Q: The target is the repressor Rok winged helix domain-containing protein from Bacillaceae, with this sequence: MRYTKKESNELIAAAFHLLRARKVATPKQIADDLEAQTGKRVSSPSAFMVKVIERYPSVVKPRRGVYMVREG

The starting nanobody, numbered sequentially, is: QVQLQESGGGLVQAGESLRLSCAASGGTFSLYAMGWFRQAPGKEREFVASINLRDGKTYAMDFVKGRFTISRDNSKNTLYLQMNSLKPEDTAVYYCAARNQDFSFNFEFFYDYWGQGTQVTVSS

Predicted starting complex, target first:
Amino acid sequence: MRYTKKESNELIAAAFHLLRARKVATPKQIADDLEAQTGKRVSSPSAFMVKVIERYPSVVKPRRGVYMVREG
Amino acid sequence: QVQLQESGGGLVQAGESLRLSCAASGGTFSLYAMGWFRQAPGKEREFVASINLRDGKTYAMDFVKGRFTISRDNSKNTLYLQMNSLKPEDTAVYYCAARNQDFSFNFEFFYDYWGQGTQVTVSS
């Protein structure tokens, strides 16, 4: 599904919040969370998380397929 | 500043209807949207329905579509949630919420003001 720039920016912000609340998450888990709240699924969860990292440098990958918000 | 107070909750039988109200006061001129969230025991708070206060456009999640209707009075100070064909799964505390920014999505953390909640219990 295509999103407007405004929608995409909001989804990126939401993913950051959801990741912080979960502590640690996979792209699938974040996509599932977003879908539960919007009724719609991001088409490529892994590619979407790259956009999240670009916007929020405190998001890191401690290991393959796993994301977290770096504290401090 | 903005204050929200829900009312109209209670105990009903499955299949019955209930109407929730939310009275808004304070600096309500700045509000962009209002909505309803609910939280069942042991679950995360979830979005139910919203209304854009600028154009009156409404949105409701699929799990309540056709059964719940969000509306407001002409003064824009009272928000309603008409809940028809209630099911035990609708049992939750229902919260009124409001936001002053133009967001496309209804994530909980986009809402600035919250009521204290009103309990809805649907028995089978």
């Amino acid at each position: 599904m295509r999103y407007t720039k405004k929608e995409s920016n909001e989804l990126i912000a939401a993913a950051f919040h959801l990741l912080r609340a979960r502590k640690v998450a996979t792209p699938k888990q974040i996509a599932d969370d977003l879908e539960a709240q919007t009724g719609k699924r991001v088409s490529s969860p892994s590619a979407f998380m790259v956009k999240v990292i670009e916007r929020y440098p405190s998001v890191v990958k401690p290991r393959r397929g796993v994301y977290m918000v770096r504290e401090g | 500043q903005v204050q929200l107070q829900e009312s109209g909750g209670g105990l009903v039988q499955a299949g019955e209807s209930l109407r929730l109200s939310c009275a808004a006061s304070g600096g309500t001129f700045s509000l962009y949207a209002m909505g309803w969230f609910r939280q069942a025991p042991g679950k995360e708070r979830e979005f139910v329905a919203s209304i854009n206060l600028r154009d009156g456009k409404t949105y409701a999640m699929d799990f309540v579509k056709g059964r719940f209707t969000i509306s407001r009075d002409n003064s824009k100070n009272t928000l309603y949630l008409q809940m028809n064909s209630l099911k035990p799964e609708d049992t939750a505390v229902y919260y009124c919420a409001a936001r002053n920014q133009d967001f496309s999505f209804n994530f909980e953390f986009f809402y600035d003001y919250w009521g204290q909640g009103t309990q809805v219990t649907v028995s089978s």

A: All structures and binding changes here are computed predictions, not experimental observations.

Q: Are the nanobody mutations F103Y, F107W and F109Y likely to harm binding?

A: Yes, likely very harmful, so the starting design remains the parent. All three sit in CDR3. In the parent, F103 touches target E10, F107 rests against target L11, A14, L34, Q37 and T38, and F109 meets target A14 and H17. The candidate cannot be placed reliably on the target. Tryptophan may be too bulky for the patch at 107, but the mutations cannot be judged separately.

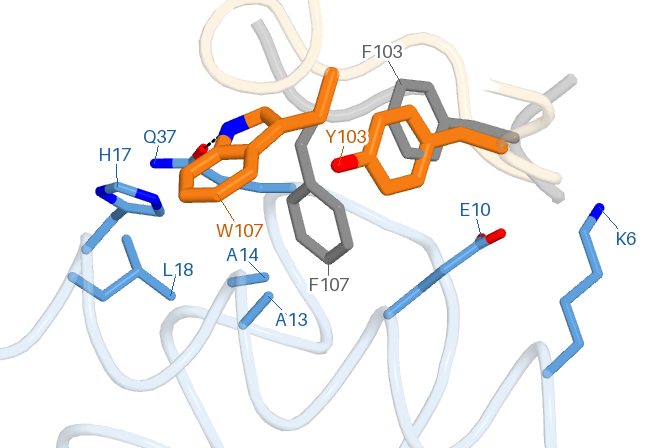
F107W and F103Y near target E10, A14 and Q37, with old side chains gray, new ones orange and target residues blue. In every panel, a dashed line is a polar contact in that particular model; a bond that most other predictions lack is treated as absent in the text.

Q: Is binding preserved, improved or reduced following Y59F, F105L and F109L?

A: Greatly reduced, the predictions say, with no dependable binding arrangement. The parent's Y59, in CDR2, only grazes target T38, whereas its F105 spans target Y3, E7, E10, L11 and T38. Leucines at 105 and 109 stay hydrophobic but may cover too little of the target's helical surface.

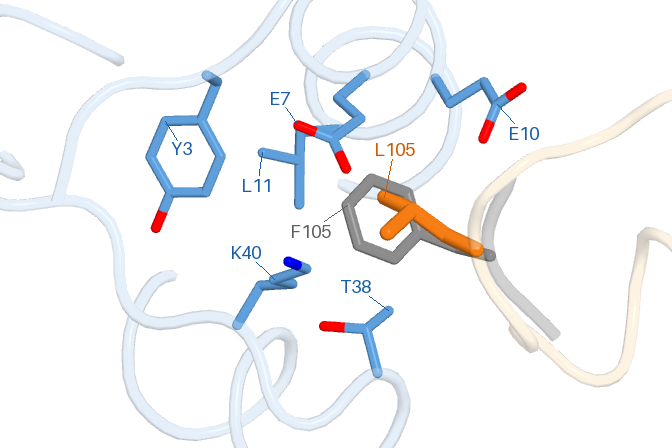
F105L among target Y3, E7, E10, L11 and T38.

Q: Does F103I alone improve binding?

A: No, it makes predicted binding worse. Isoleucine still touches target E10, and the nanobody's F110 even gains contact with target A13, so the contacts do not explain the decline. A flat ring may suit this spot better than a branched chain.

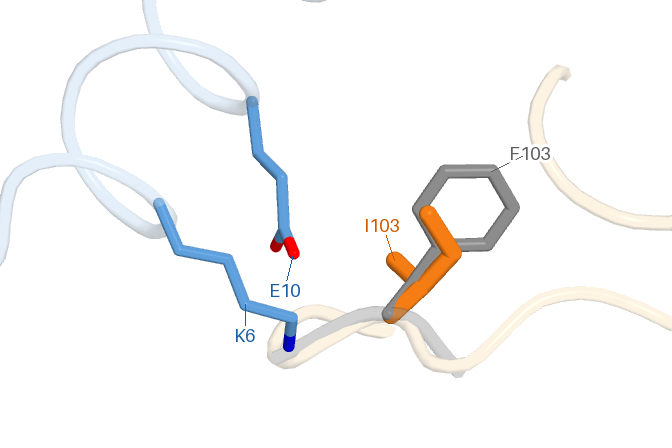
F103I beside target K6 and E10.

Q: How does F107E change affinity?

A: It probably lowers it sharply, and the complex becomes uncertain. The parent's ring lies against the target's nonpolar L11, A14 and L34. Glutamate would have to give up water there with no positive partner among those residues, which plausibly explains the loss.

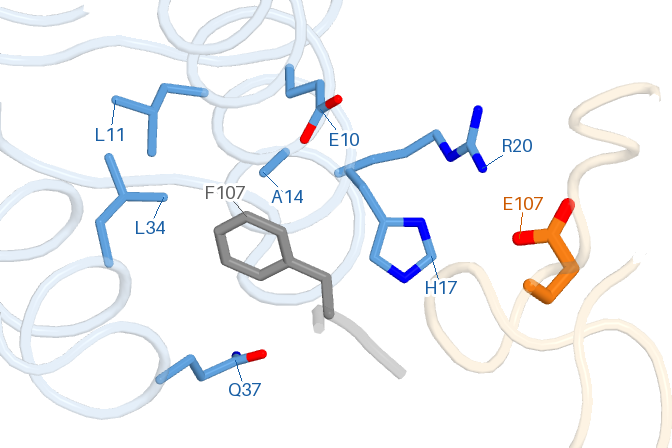
F107E, overlaid on the parent's pose, near target L11, A14 and L34.

Q: Are F103Y, S104N and F105E together bad news for binding?

A: Yes, very bad news in the predictions, which give no trustworthy placement. The parent's S104 hydrogen-bonds to target K6 and, through a backbone bond, to target E10. Asparagine might disturb that geometry, while glutamate at 105 would bring a negative charge close to the target's acidic E7 and E10.

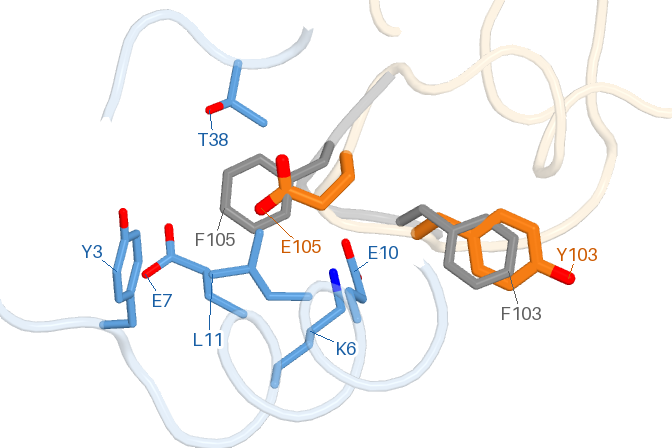
F105E and F103Y, overlaid on the parent's pose, near target E7, E10 and L11.

Q: Is the candidate with S104N, F107V and F110V better, worse or the same as the parent?

A: It is predicted to be far worse, and its position on the target is unresolved. Besides altering the hydrogen-bonding serine, it shrinks the ring at 107 and the ring at 110, which touches target E10. Valine may be too short to fill either space.

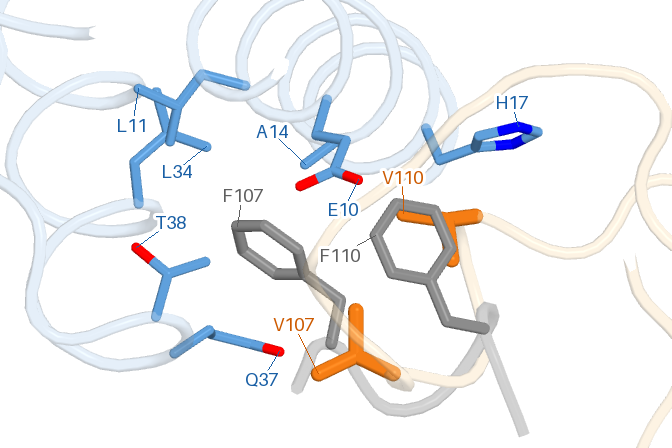
F107V and F110V near target E10, L11, A14 and L34.

Q: Is D102W likely to harm binding?

A: Yes, likely harmful. The parent's D102, also in CDR3, forms a salt bridge and a backbone hydrogen bond with target K6. Tryptophan keeps the backbone bond and leans against the lysine, but the salt bridge goes, as does the bond from the nanobody's S104 to K6. Nonpolar contact seems a poor exchange for the charge pair.

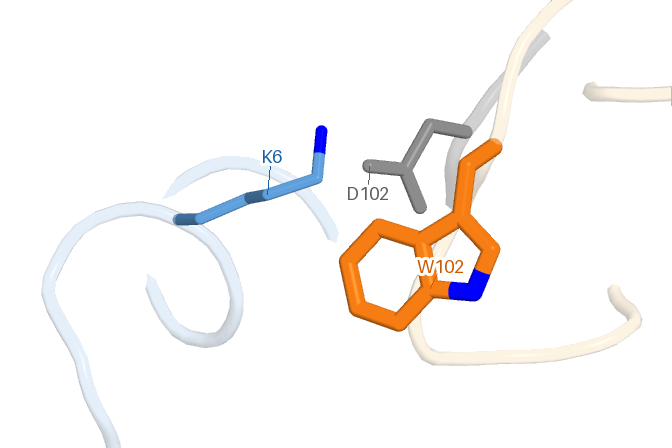
D102W next to target K6.

Q: What happens to binding following D102P, F105K and F109L?

A: The expected reduction is large, and no credible complex emerges. Proline removes the charge that pairs with target K6 and constrains the loop. Lysine at 105 might look suited to the target's nearby glutamates, but it gives up the ring lying against target L11. Either could contribute, as could the smaller side chain at 109.

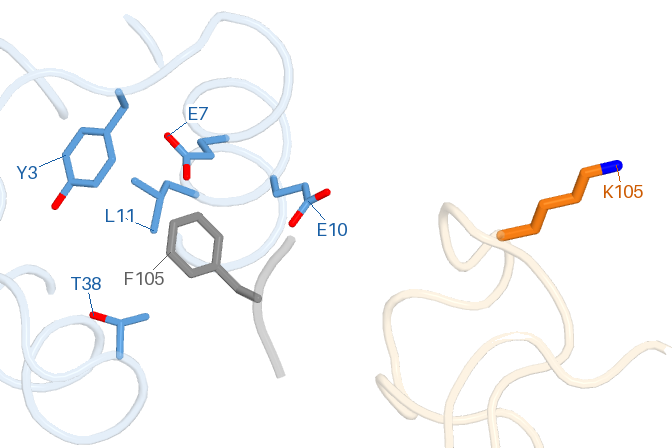
F105K, overlaid on the parent's pose, among target E7, E10 and L11.

Q: Does S104A improve binding?

A: No, it makes predicted binding much worse, leaving the nanobody without a reliable placement. Alanine removes only the hydroxyl, which in the parent hydrogen-bonds to target K6. That small polar group therefore seems important, perhaps also for holding the loop in shape.

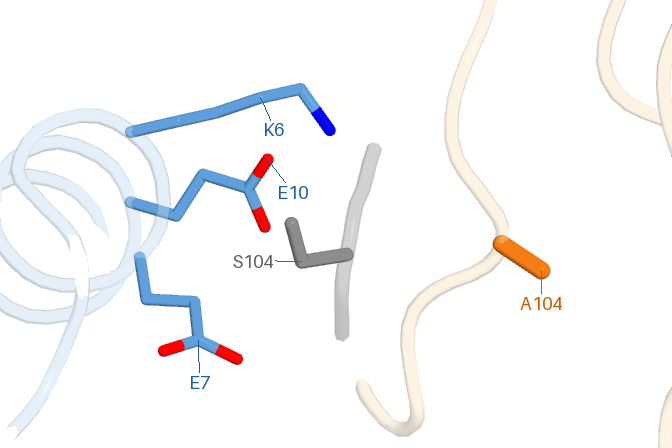
S104A, overlaid on the parent's pose, near target K6, E7 and E10.

Q: How do S104N, F105V and F109L change affinity?

A: They probably lower it greatly, and the binding arrangement is again in doubt. The candidate trades the serine hydroxyl for a longer amide and loses the rings facing target L11 and H17. Hydrophobic character alone may not replace their breadth, though the change at 104 could equally be responsible.

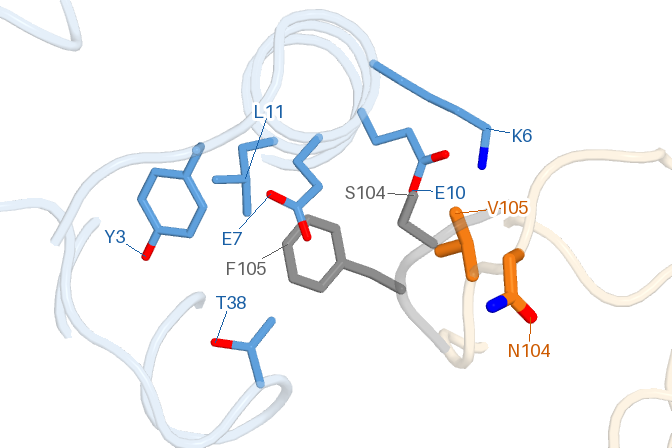
F105V and S104N, overlaid on the parent's pose, near target K6, E7, E10 and L11.

Q: Are F103R, S104K and F107Y bad news for binding?

A: Yes, the predicted loss is large, with no convincing fit. Positive charges at 103 and 104 could in principle pair with target E10, but they would also sit near target K6. Tyrosine at 107 meanwhile brings a hydroxyl to a largely nonpolar patch.

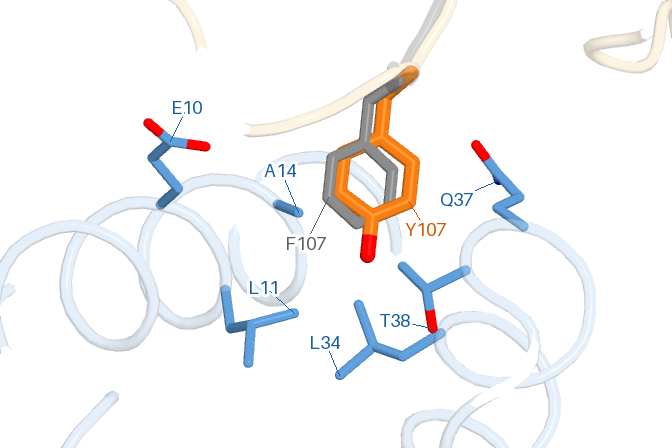
F107Y, overlaid on the parent's pose, near target L11, A14, L34 and Q37.

Q: How does the candidate with F103I, S104R and F107Y compare with the parent?

A: It is predicted to be far worse and cannot be positioned with confidence. F103I alone retains a defined complex, so the additional damage presumably involves the other mutations. Arginine may be too long for the serine's place beside target K6, or tyrosine may fit poorly at 107.

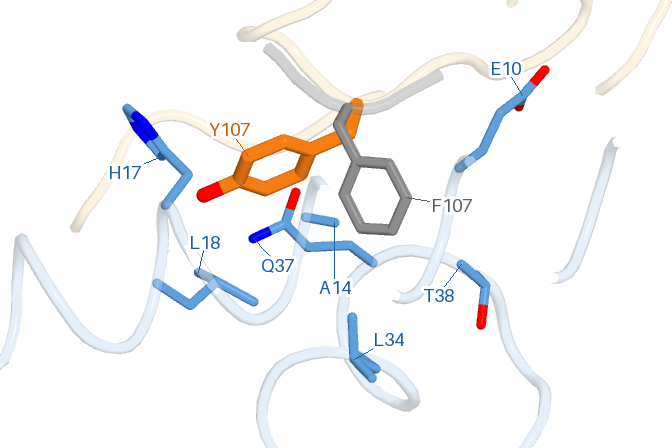
F107Y, overlaid on the parent's pose, near target A14, L34, Q37 and T38.

Q: Are F103Y, S104T and F105Y likely to harm binding?

A: No, likely beneficial, and this candidate becomes the parent with all three carried forward. Y103 still touches target E10. T104 keeps the serine's bonds, adds a side-chain hydrogen bond to target E10 and contacts target E7. Y105 loses target Y3 but retains the other contacts, and the nanobody's F109 reaches target L18.

Threonine preserves the hydroxyl while adding a methyl group, and the tyrosines preserve the rings. That offers a plausible explanation, although no single mutation can take the credit.

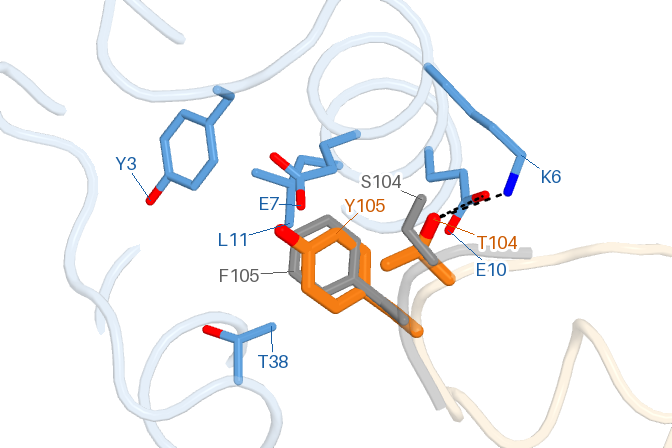
F105Y and S104T near target K6, E7, E10 and L11.

Q: Is binding preserved, improved or reduced following F110M?

A: Improved, according to the predictions, so M110 joins the parent. Methionine touches target E10 just as phenylalanine does, and the differences appear elsewhere. The nanobody's N106 gains a backbone hydrogen bond to target Q37, and its F109 exchanges contact with target L18 for A13. A flexible side chain may let CDR3 settle more comfortably.

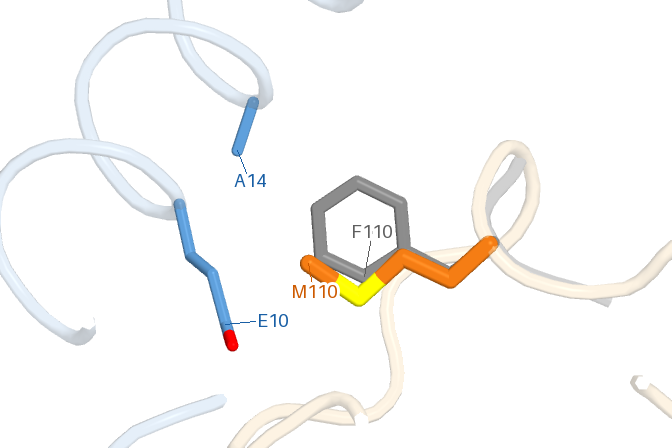
F110M near target E10 and A14.

Q: Do Y105F, F109L and M110F improve binding?

A: No, they make predicted binding worse. F105 regains target Y3 and F110 still touches target E10, but L109 keeps only target A14 and H17, losing A13. Target Q37 also loses its backbone hydrogen bonds with the nanobody's N106 and F107, and its contact with framework residue M61. Undoing the favorable methionine probably contributes, though the other mutations may too.

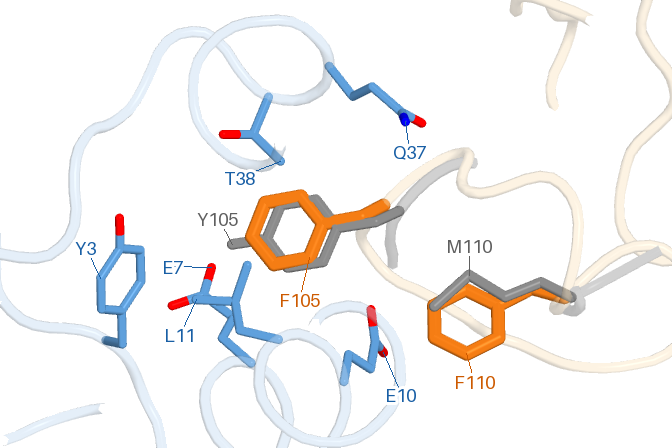
Y105F and M110F near target Y3, E10, L11 and Q37.

Q: How do D102S, Y105F and F109L change affinity?

A: They probably lower it a great deal. S102 still hydrogen-bonds to target K6 but cannot form the salt bridge. Again F105 reaches target Y3, L109 misses target A13, and the backbone bonds to target Q37 disappear, this time with M110 present. The lost charge pair may explain the steeper decline, in keeping with D102W, but D102S is not isolated here.

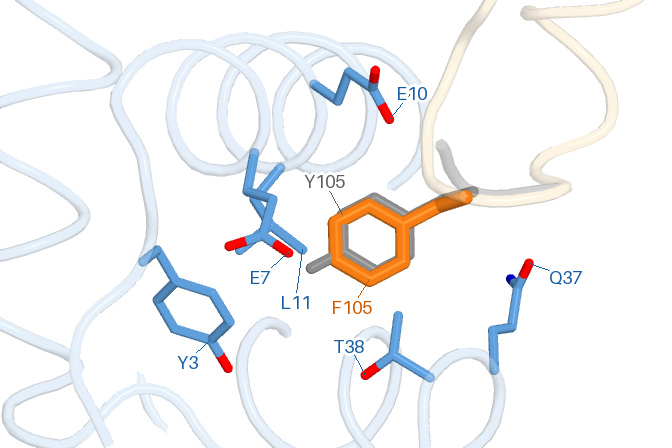
Y105F among target Y3, E7, E10, L11 and T38.

Q: Are Y105F, F107L and F109L bad news for binding?

A: Yes, predicted binding falls a long way, and the complex is no longer well defined. The previous two candidates carry Y105F and F109L and still have a clear placement, which casts suspicion on F107L. Leucine may be unable to span the target's L11, A14, L34, Q37 and T38 as the ring does.

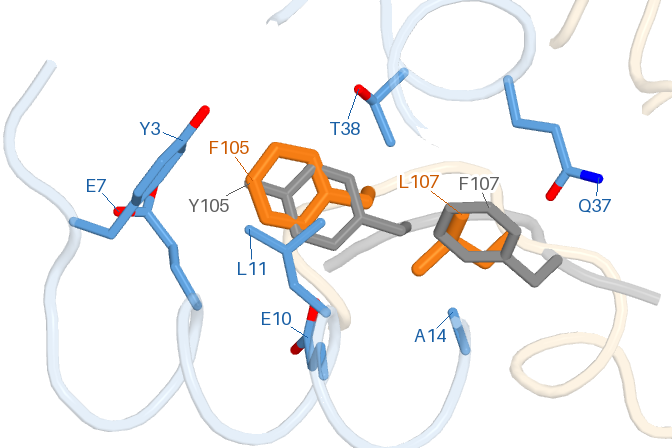
Y105F and F107L near target E10, L11, A14 and Q37.

Q: Is the candidate with Y103L, Y105E and F107W better, worse or the same as the parent?

A: Far worse in the predictions, with no dependable placement. It removes the ring touching target E10 from 103, puts an acid at 105 near target E7 and E10, and enlarges the side chain facing target L34. Repulsion and crowding are both plausible, but cannot be separated.

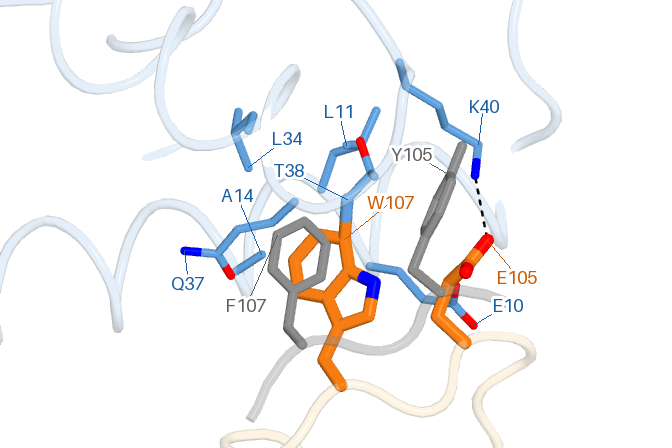
F107W and Y105E near target E10, L11, L34 and T38.

Q: Which design comes out best overall?

A: The one carrying F103Y, S104T, F105Y and F110M. It is predicted to bind far better than the start, with a confidently modelled interface. Its sequence is: QVQLQESGGGLVQAGESLRLSCAASGGTFSLYAMGWFRQAPGKEREFVASINLRDGKTYAMDFVKGRFTISRDNSKNTLYLQMNSLKPEDTAVYYCAARNQDYTYNFEFMYDYWGQGTQVTVSS

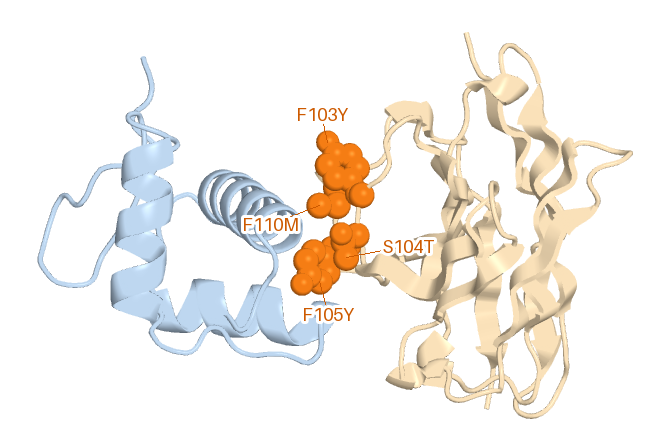
The whole final complex, with the target pale blue, the nanobody pale orange and side chains that differ from the start as orange spheres.

Q: What does this target want from a binder?

A: The predictions favor a CDR3 that lays aromatic rings against the target's helices and secures them with polar bonds. At nanobody position 102 they favor aspartate, paired with target K6, and at 104 a small hydroxyl-bearing residue, with threonine bonding to target E10 in the best design. Rings are preferred at 103, against target E10, and at 105, across target E7, E10, L11 and T38.

Phenylalanine is favored at 107, over the target's L11, A14 and L34 patch, and at 109, beside target A13, A14 and H17, though the evidence for 109 comes only from combined mutations. Flexible methionine beats phenylalanine at 110, and the best design also has backbone bonds from 106 and 107 to target Q37.

The clearest things to avoid are losing the charge at 102, the hydroxyl at 104 or the ring at 103, and putting an acid at 107. Combined mutations also argue, less directly, against longer side chains at 104, charged or aliphatic ones at 105, and any other replacement tried at 107.